A nanobody against a glutaredoxin family protein

The target was a glutaredoxin family protein from a Candidatus Saccharibacteria bacterium. Its binding site consisted mostly of loops, bordered by helix and strand residues.

Target sequence: MTTLYSSPDCAYCHMVREYLKKKKVHFKEYDISDNPKAFNWVKENAPVIATPVVDIDGKIIVGFDRQKIDAALAR

Starting nanobody: QVQLVETGGGLVQTGGSLRLSCKASGRLLNVIVMGWFRQAPGKERDFVAKIIVGRGTTTYADSVKGRFTISRDNASNMVYLLMNNLKPEDTAVYYCAAFQLIKETPNGQQFTYYWGQGTQVTVSS

Backbone model:
Amino acid sequence: MTTLYSSPDCAYCHMVREYLKKKKVHFKEYDISDNPKAFNWVKENAPVIATPVVDIDGKIIVGFDRQKIDAALAR
Amino acid sequence: QVQLVETGGGLVQTGGSLRLSCKASGRLLNVIVMGWFRQAPGKERDFVAKIIVGRGTTTYADSVKGRFTISRDNASNMVYLLMNNLKPEDTAVYYCAAFQLIKETPNGQQFTYYWGQGTQVTVSS
Repeated sequence: MTTLYSSPDCAYCHMVREYLKKKKVHFKEYDISDNPKAFNWVKENAPVIATPVVDIDGKIIVGFDRQKIDAALAR
Repeated sequence: QVQLVETGGGLVQTGGSLRLSCKASGRLLNVIVMGWFRQAPGKERDFVAKIIVGRGTTTYADSVKGRFTISRDNASNMVYLLMNNLKPEDTAVYYCAAFQLIKETPNGQQFTYYWGQGTQVTVSS
């Protein structure tokens, strides 16, 4: 399961979204500015309250980091 | 720091209206979203409405669309929630919230959230 945590007007969130689409990854997306559960998840599981955050099968990636995304998608 | 103070709560009959106000003060630079959330007894805090500062784009929870209106006055840093056609299920503590960009990073953004103390809205049958 891959989840993208995003915010309004976030260019890097858009870049992550497009990268995951290019990789044909199915994912859910939550905007932390209007989803209290998603906001609390990021607060508790990421080192800072940030976007984008990508959770790929429990591997948490903060920011648009192609190398870390590729590593998490590969096994 | 951002301070938020809500006013305008109270007791109202079903079908009635209230307008909630939120005064934002402190260091307001880079507050990018303001919004309203609510928490009914024994329930989790739920999203009600938000407004993107600057553009003025609004988003509403489905349960309040067409009945509630969020607005913002840039000059006074006031955010309002006009609540029409109130129902008993709207009974909750309503919280004003501010979502502030703290820092741009090379590959993302970091934020903080501020909450007000809440104001009680009670809708009687």

Residues are numbered sequentially along each chain, without an antibody numbering scheme. All structures and outcomes here were computed predictions, and none was measured in a laboratory.

At the start, the nanobody's CDR2 loop faced the target's acidic D9, D31 and D34, while CDR3 reached from Y12 and F64 across T51 to S33 and F39. Each trial made substitutions in the parent sequence, the best design up to that point, and was compared with it.

Trial 1 made F99N and Q109T in CDR3. F99 had packed against the target's S7, I32 and S33, and Q109 had shared a backbone hydrogen bond with T51. The design ranked worse. T109 kept that bond, but N99 only grazed S33. Lost aromatic packing was a plausible cause, although neither substitution was tested alone.

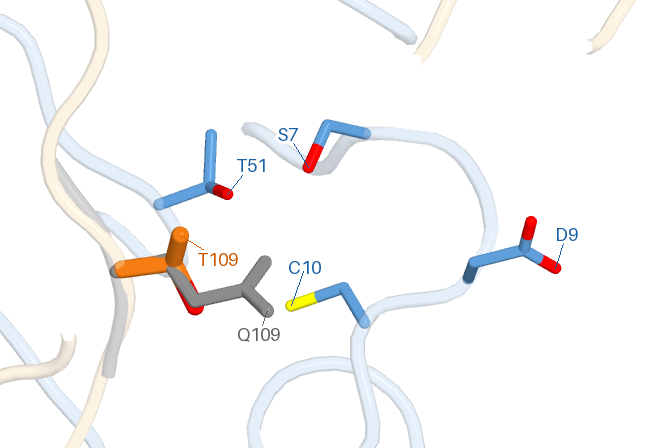
Q109T beside the target's D9, C10 and T51, with the old side chain in gray, the new one in orange and target residues in blue. Dashes in these pictures mark polar contacts in a single prediction; the text goes by what most predictions agree on, which may be fewer bonds.

Trial 2 combined N107S and Q110E in CDR3. N107 had rested on the target's G63 and F64, bonding to the F64 backbone through both its backbone and its side chain, while Q110 lay against V48. The ranking held level. Serine kept the packing and backbone pairing, and glutamate still met V48, so the lost side-chain bond seemed dispensable.

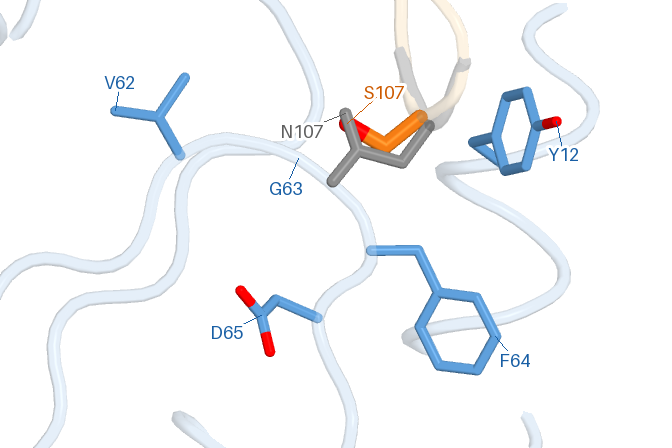
N107S near the target's G63, F64 and D65.

Trial 3 introduced G108Y in CDR3, where glycine had only brushed the target's Y12, T51 and P52. This design ranked better and became the parent sequence. The tyrosine lay across V48, A50, V62 and G63, probably burying a nonpolar patch that glycine had left uncovered. Elsewhere, the binder's V33 lost contact with the target's S33.

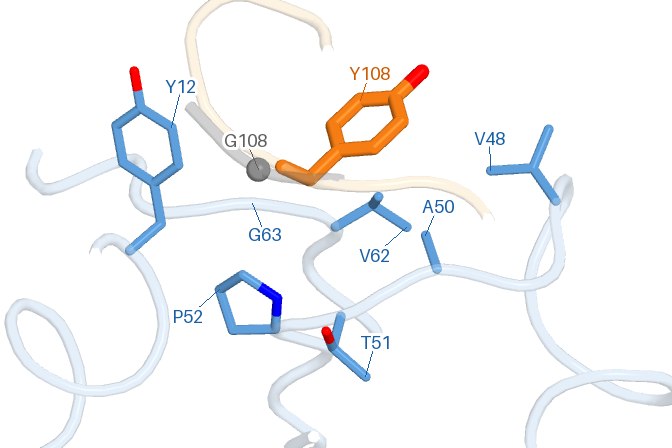
G108Y among the target's V48, A50, V62 and G63.

Trial 4 made I52L in CDR2, at a residue that had packed against the target's P8. The ranking was essentially unchanged. Leucine made the same contact, as might be expected of a nonpolar side chain of equal size.

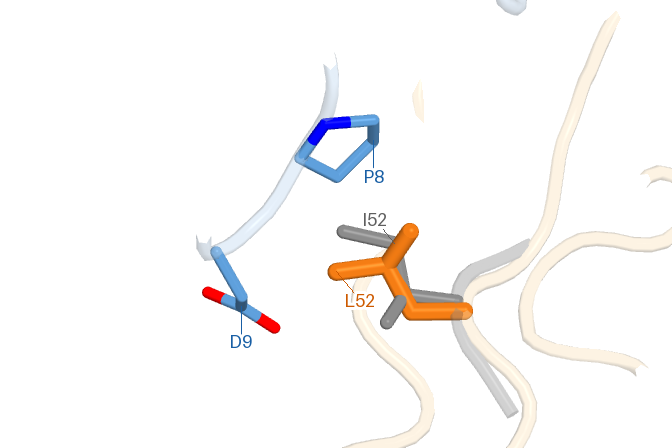
I52L beside the target's P8 and D9.

Trial 5 paired P106S with Y113F in CDR3. The backbone of P106 had bonded to the target's Y12, while Y113 had packed on S33 and F39 and bonded to the S33 backbone. The pair ranked better and was carried forward. S106 kept the bond to Y12, and F113 kept the ring packing but gave up the hydrogen bond. These contacts did not explain the gain, and neither substitution could be credited separately.

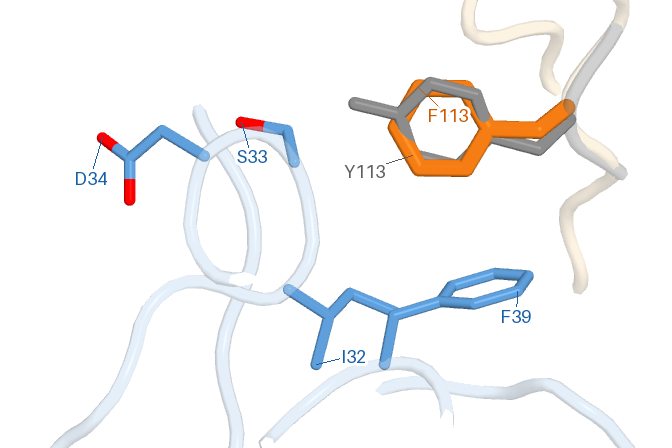
Y113F next to the target's S33 and F39.

Trial 6 repeated I52L in the new parent sequence, where isoleucine still rested on the target's P8. The design ranked about the same. Leucine again met P8, suggesting that the branching of this side chain mattered little.

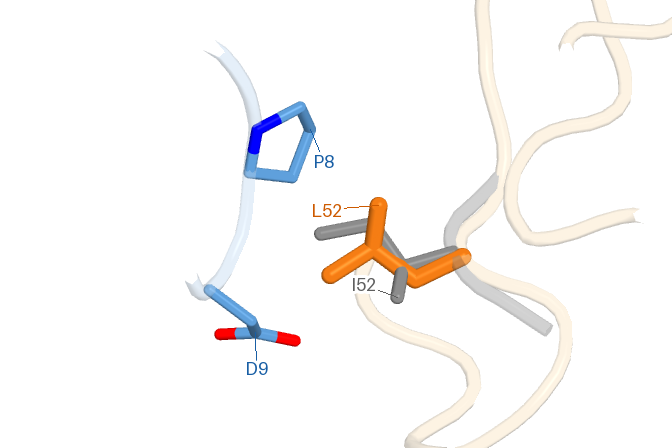
I52L with the target's P8 and D9.

Trial 7 joined R55N in CDR2 with F113W in CDR3. R55 had formed a salt bridge with the target's D9, and F113 had lain against S33 and F39. Together they ranked worse. The short, neutral asparagine made no lasting contact, while tryptophan touched the same partners as phenylalanine. Either the lost charge or the added bulk could have been responsible.

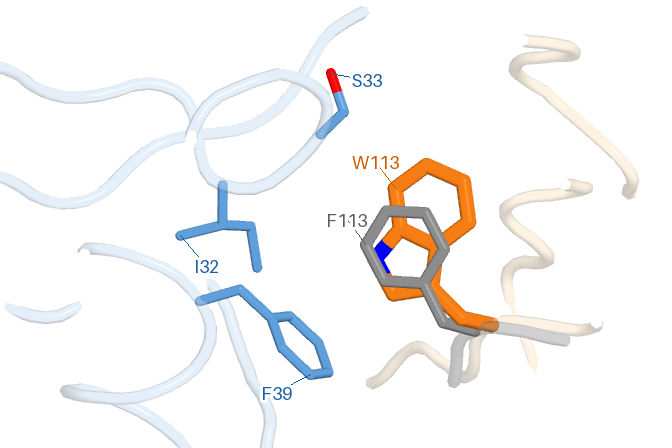
F113W near the target's I32, S33 and F39.

Trial 8 made I52V and F111W. In CDR2, I52 had touched the target's P8; in CDR3, F111 had packed on S7 and T51 and paired its backbone with I49. The ranking stayed about level. Tryptophan kept those contacts, added packing on A50 and hydrogen-bonded to S7 and T51, whereas the shorter valine only skimmed P8 and D9. A gain may have offset a loss, or neither may have mattered much.

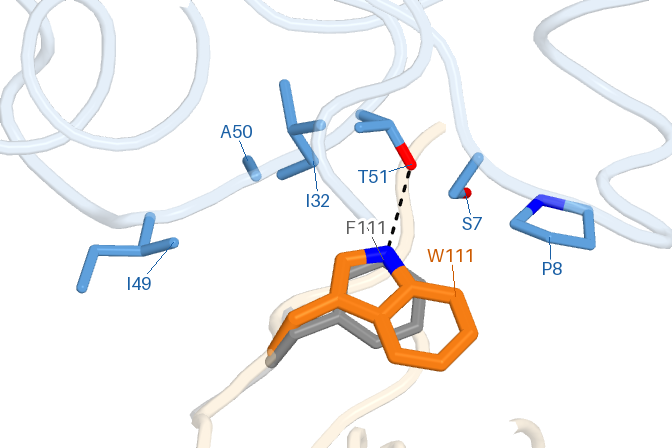
F111W among the target's S7, I49, A50 and T51.

Trial 9 tested I52T, again at the contact with the target's P8, together with T105V in CDR3, where the backbone had bonded to Y12. No clear change in rank followed. Both new residues made only glancing contact, and the binder's R55 lost its salt bridge to D9. These interactions apparently contributed little in this setting.

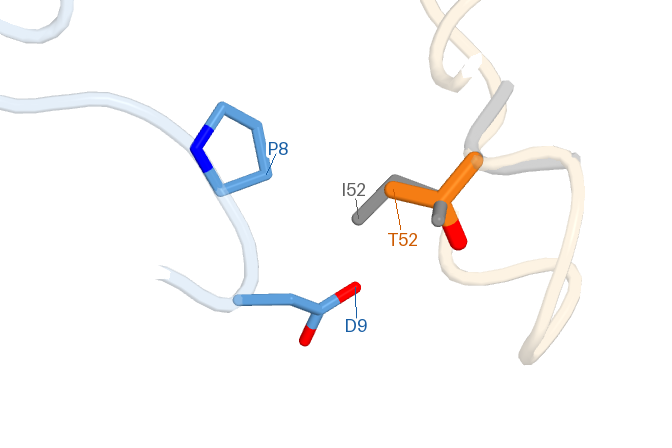
I52T beside the target's P8 and D9.

Trial 10 made Q110E alone, at the residue lying against the target's V48. It ranked level with the parent sequence. Glutamate preserved the contact, which probably depended on the shape the two side chains share more than on charge.

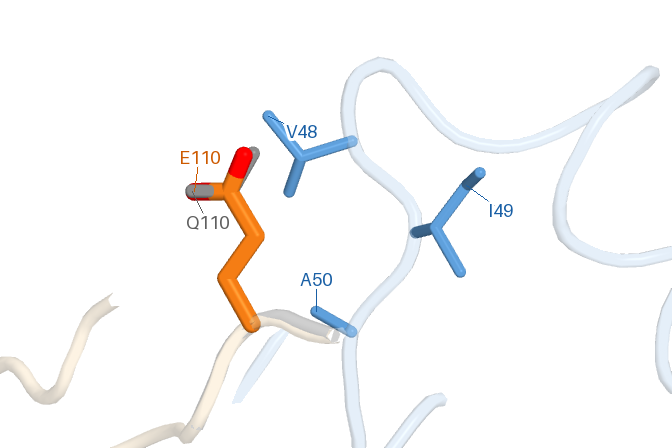
Q110E near the target's V48, I49 and A50.

Trial 11 made Y108I, replacing the ring that had covered the target's V48, A50, V62 and G63. The result ranked worse. Isoleucine packed only on A50 and V62, and the binder's neighboring N107 lost its packing on G63 and its bonds to F64. Nonpolar character alone seemed insufficient, since the broad ring both covered more surface and may have steadied the loop.

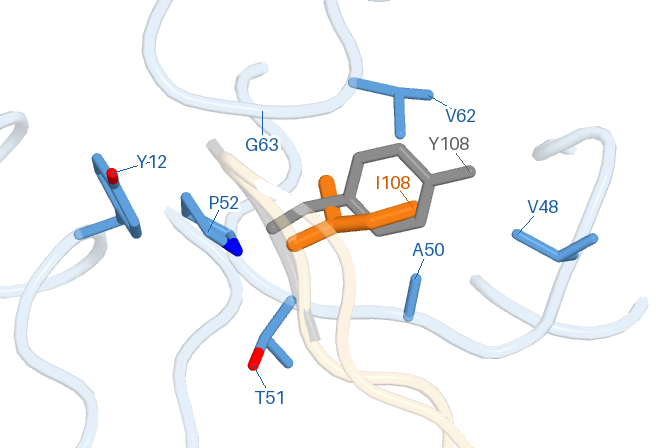
Y108I among the target's V48, A50, V62 and G63.

Trial 12 introduced R55H at the salt bridge to the target's D9. The ranking hardly moved. Histidine formed a hydrogen bond to D9, suggesting that a full positive charge was not required.

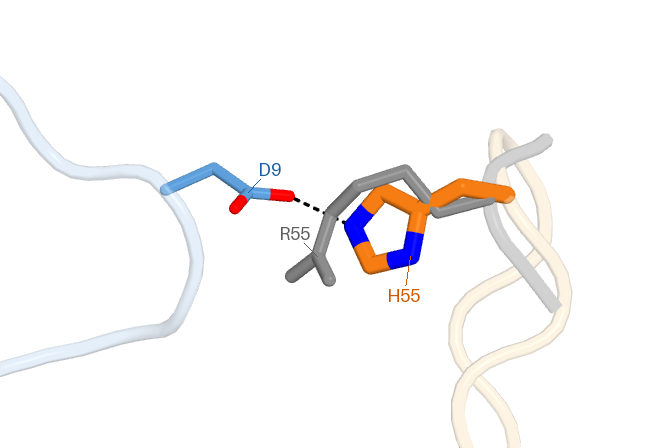
R55H with the target's D9.

Trial 13 changed the same D9-bound arginine with R55K. This design ranked about even with the parent sequence. Lysine packed against D9 and kept the salt bridge, so one long basic side chain apparently served as well as the other.

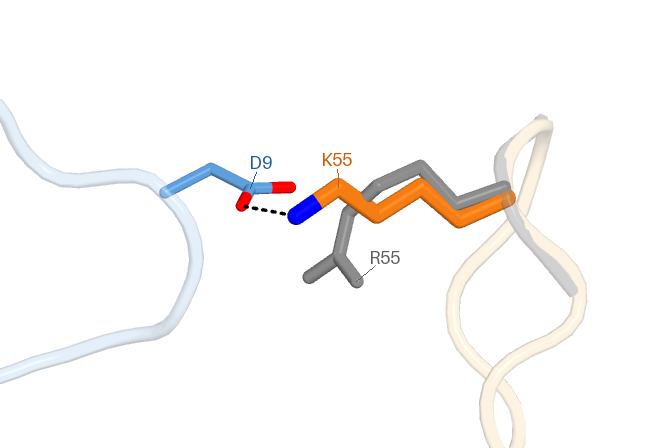
R55K with the target's D9.

Trial 14 made F113W alone, where phenylalanine had packed on the target's S33 and F39. It ranked worse. Tryptophan kept both partners, and the binder's E104 gained contact with Y12, so the contacts offered no explanation. The larger ring may have fitted less well, and it could account for the decline in trial 7 without any effect from R55N.

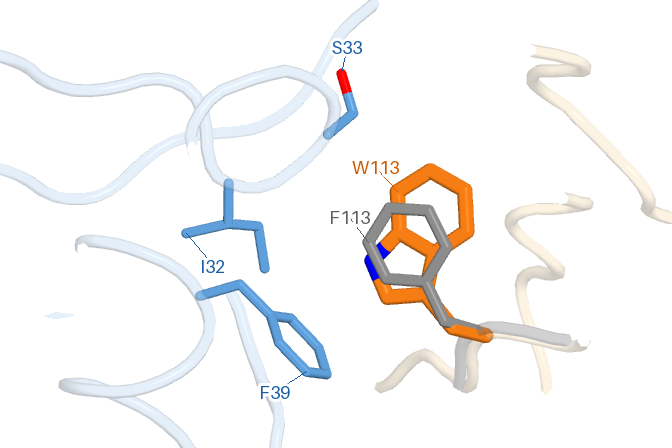
F113W beside the target's I32, S33 and F39.

Trial 15 combined Q109P, at the backbone pairing with the target's T51, and Q110E, at the contact with V48. The combination ranked far worse. Both contacts survived, but the binder's N107 lost its packing on G63 and its bonds to F64, despite new packing by F37 and F99 elsewhere. Because Q110E alone had been neutral, proline was the likely cause, perhaps because its rigid backbone distorted the loop.

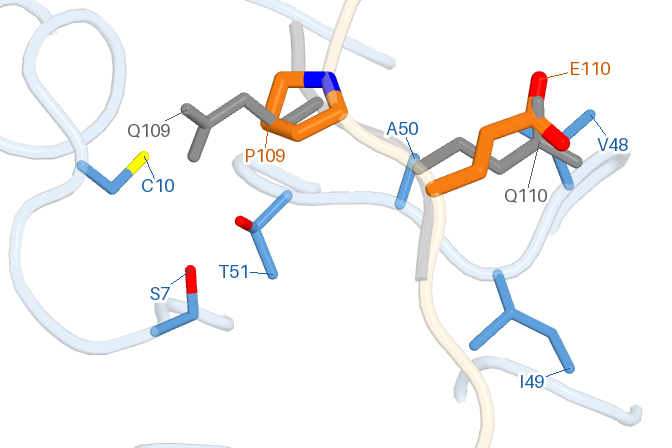
Q109P and Q110E near the target's C10, V48 and T51.

Trial 16 made N107K and F111L. N107 had engaged the target's G63 and F64, and F111 had packed on S7 and T51. This pair ranked worse. Lysine gained a salt bridge to D65 but lost the packing and side-chain bond at F64, while leucine met A50 and T51 but no longer S7. Both backbone pairings remained, and the binder's Q109 gained contacts with D9 and C10. Poorer packing at either position might have outweighed these additions.

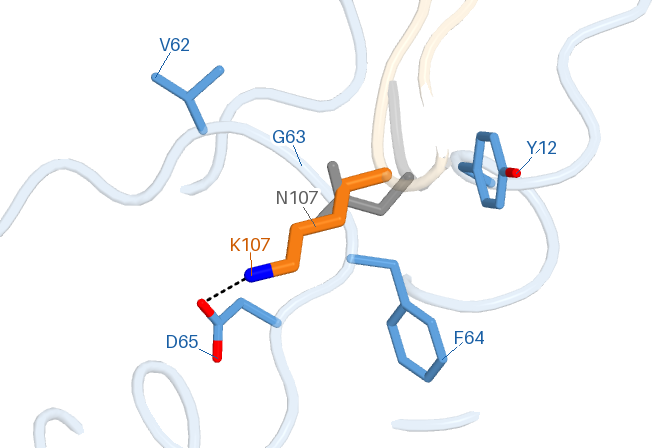
N107K near the target's G63, F64 and D65.

Trial 17 paired G54S in CDR2 with Q109L in CDR3. G54 had made no lasting contact, and Q109 had paired its backbone with the target's T51. The design ranked better and became the parent sequence. Serine hydrogen-bonded to D9, and leucine kept the T51 bond while packing against C10 and Y12. The binder's E104 also packed on Y12 and bonded to it. Both the polar and the nonpolar additions could have helped, and their shares were not separated.

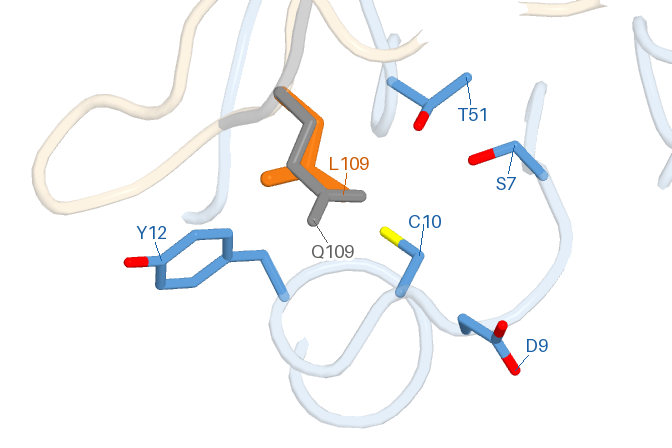
Q109L among the target's C10, Y12 and T51.

The best design overall carried G54S, P106S, G108Y, Q109L and Y113F. It ranked far better than the starting nanobody, and its interface was predicted with confidence.

Final sequence: QVQLVETGGGLVQTGGSLRLSCKASGRLLNVIVMGWFRQAPGKERDFVAKIIVSRGTTTYADSVKGRFTISRDNASNMVYLLMNNLKPEDTAVYYCAAFQLIKETSNYLQFTFYWGQGTQVTVSS

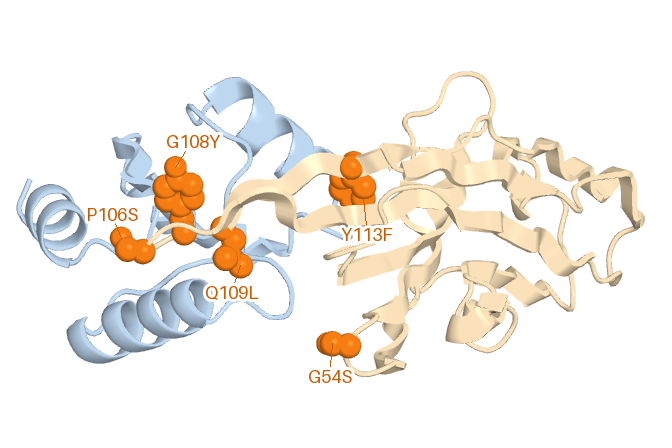
The final complex, with the target in pale blue, the binder in pale orange and the side chains that differ from the start as orange spheres.

The predictions favored a CDR3 whose backbone paired with the target's F64, T51 and I49 through positions 107, 109 and 111. The clearest side-chain preference was tyrosine at 108, over V48, A50, V62 and G63. The best design also placed leucine at 109 against C10 and Y12, and phenylalanines at 99, 111 and 113 along S7, I32, S33, F39 and T51. Near the target's acidic residues it used polar or basic side chains, with S54 and R55 facing D9 and the untested K50 bridging D31 and D34. Positions 52, 55 and 110 tolerated some variation.

The predictions disfavored glycine or isoleucine at 108, tryptophan at 113 and, most strongly, proline at 109. Replacing the ring at 99 or 111 with a smaller side chain also looked unfavorable, though that evidence came only from paired substitutions.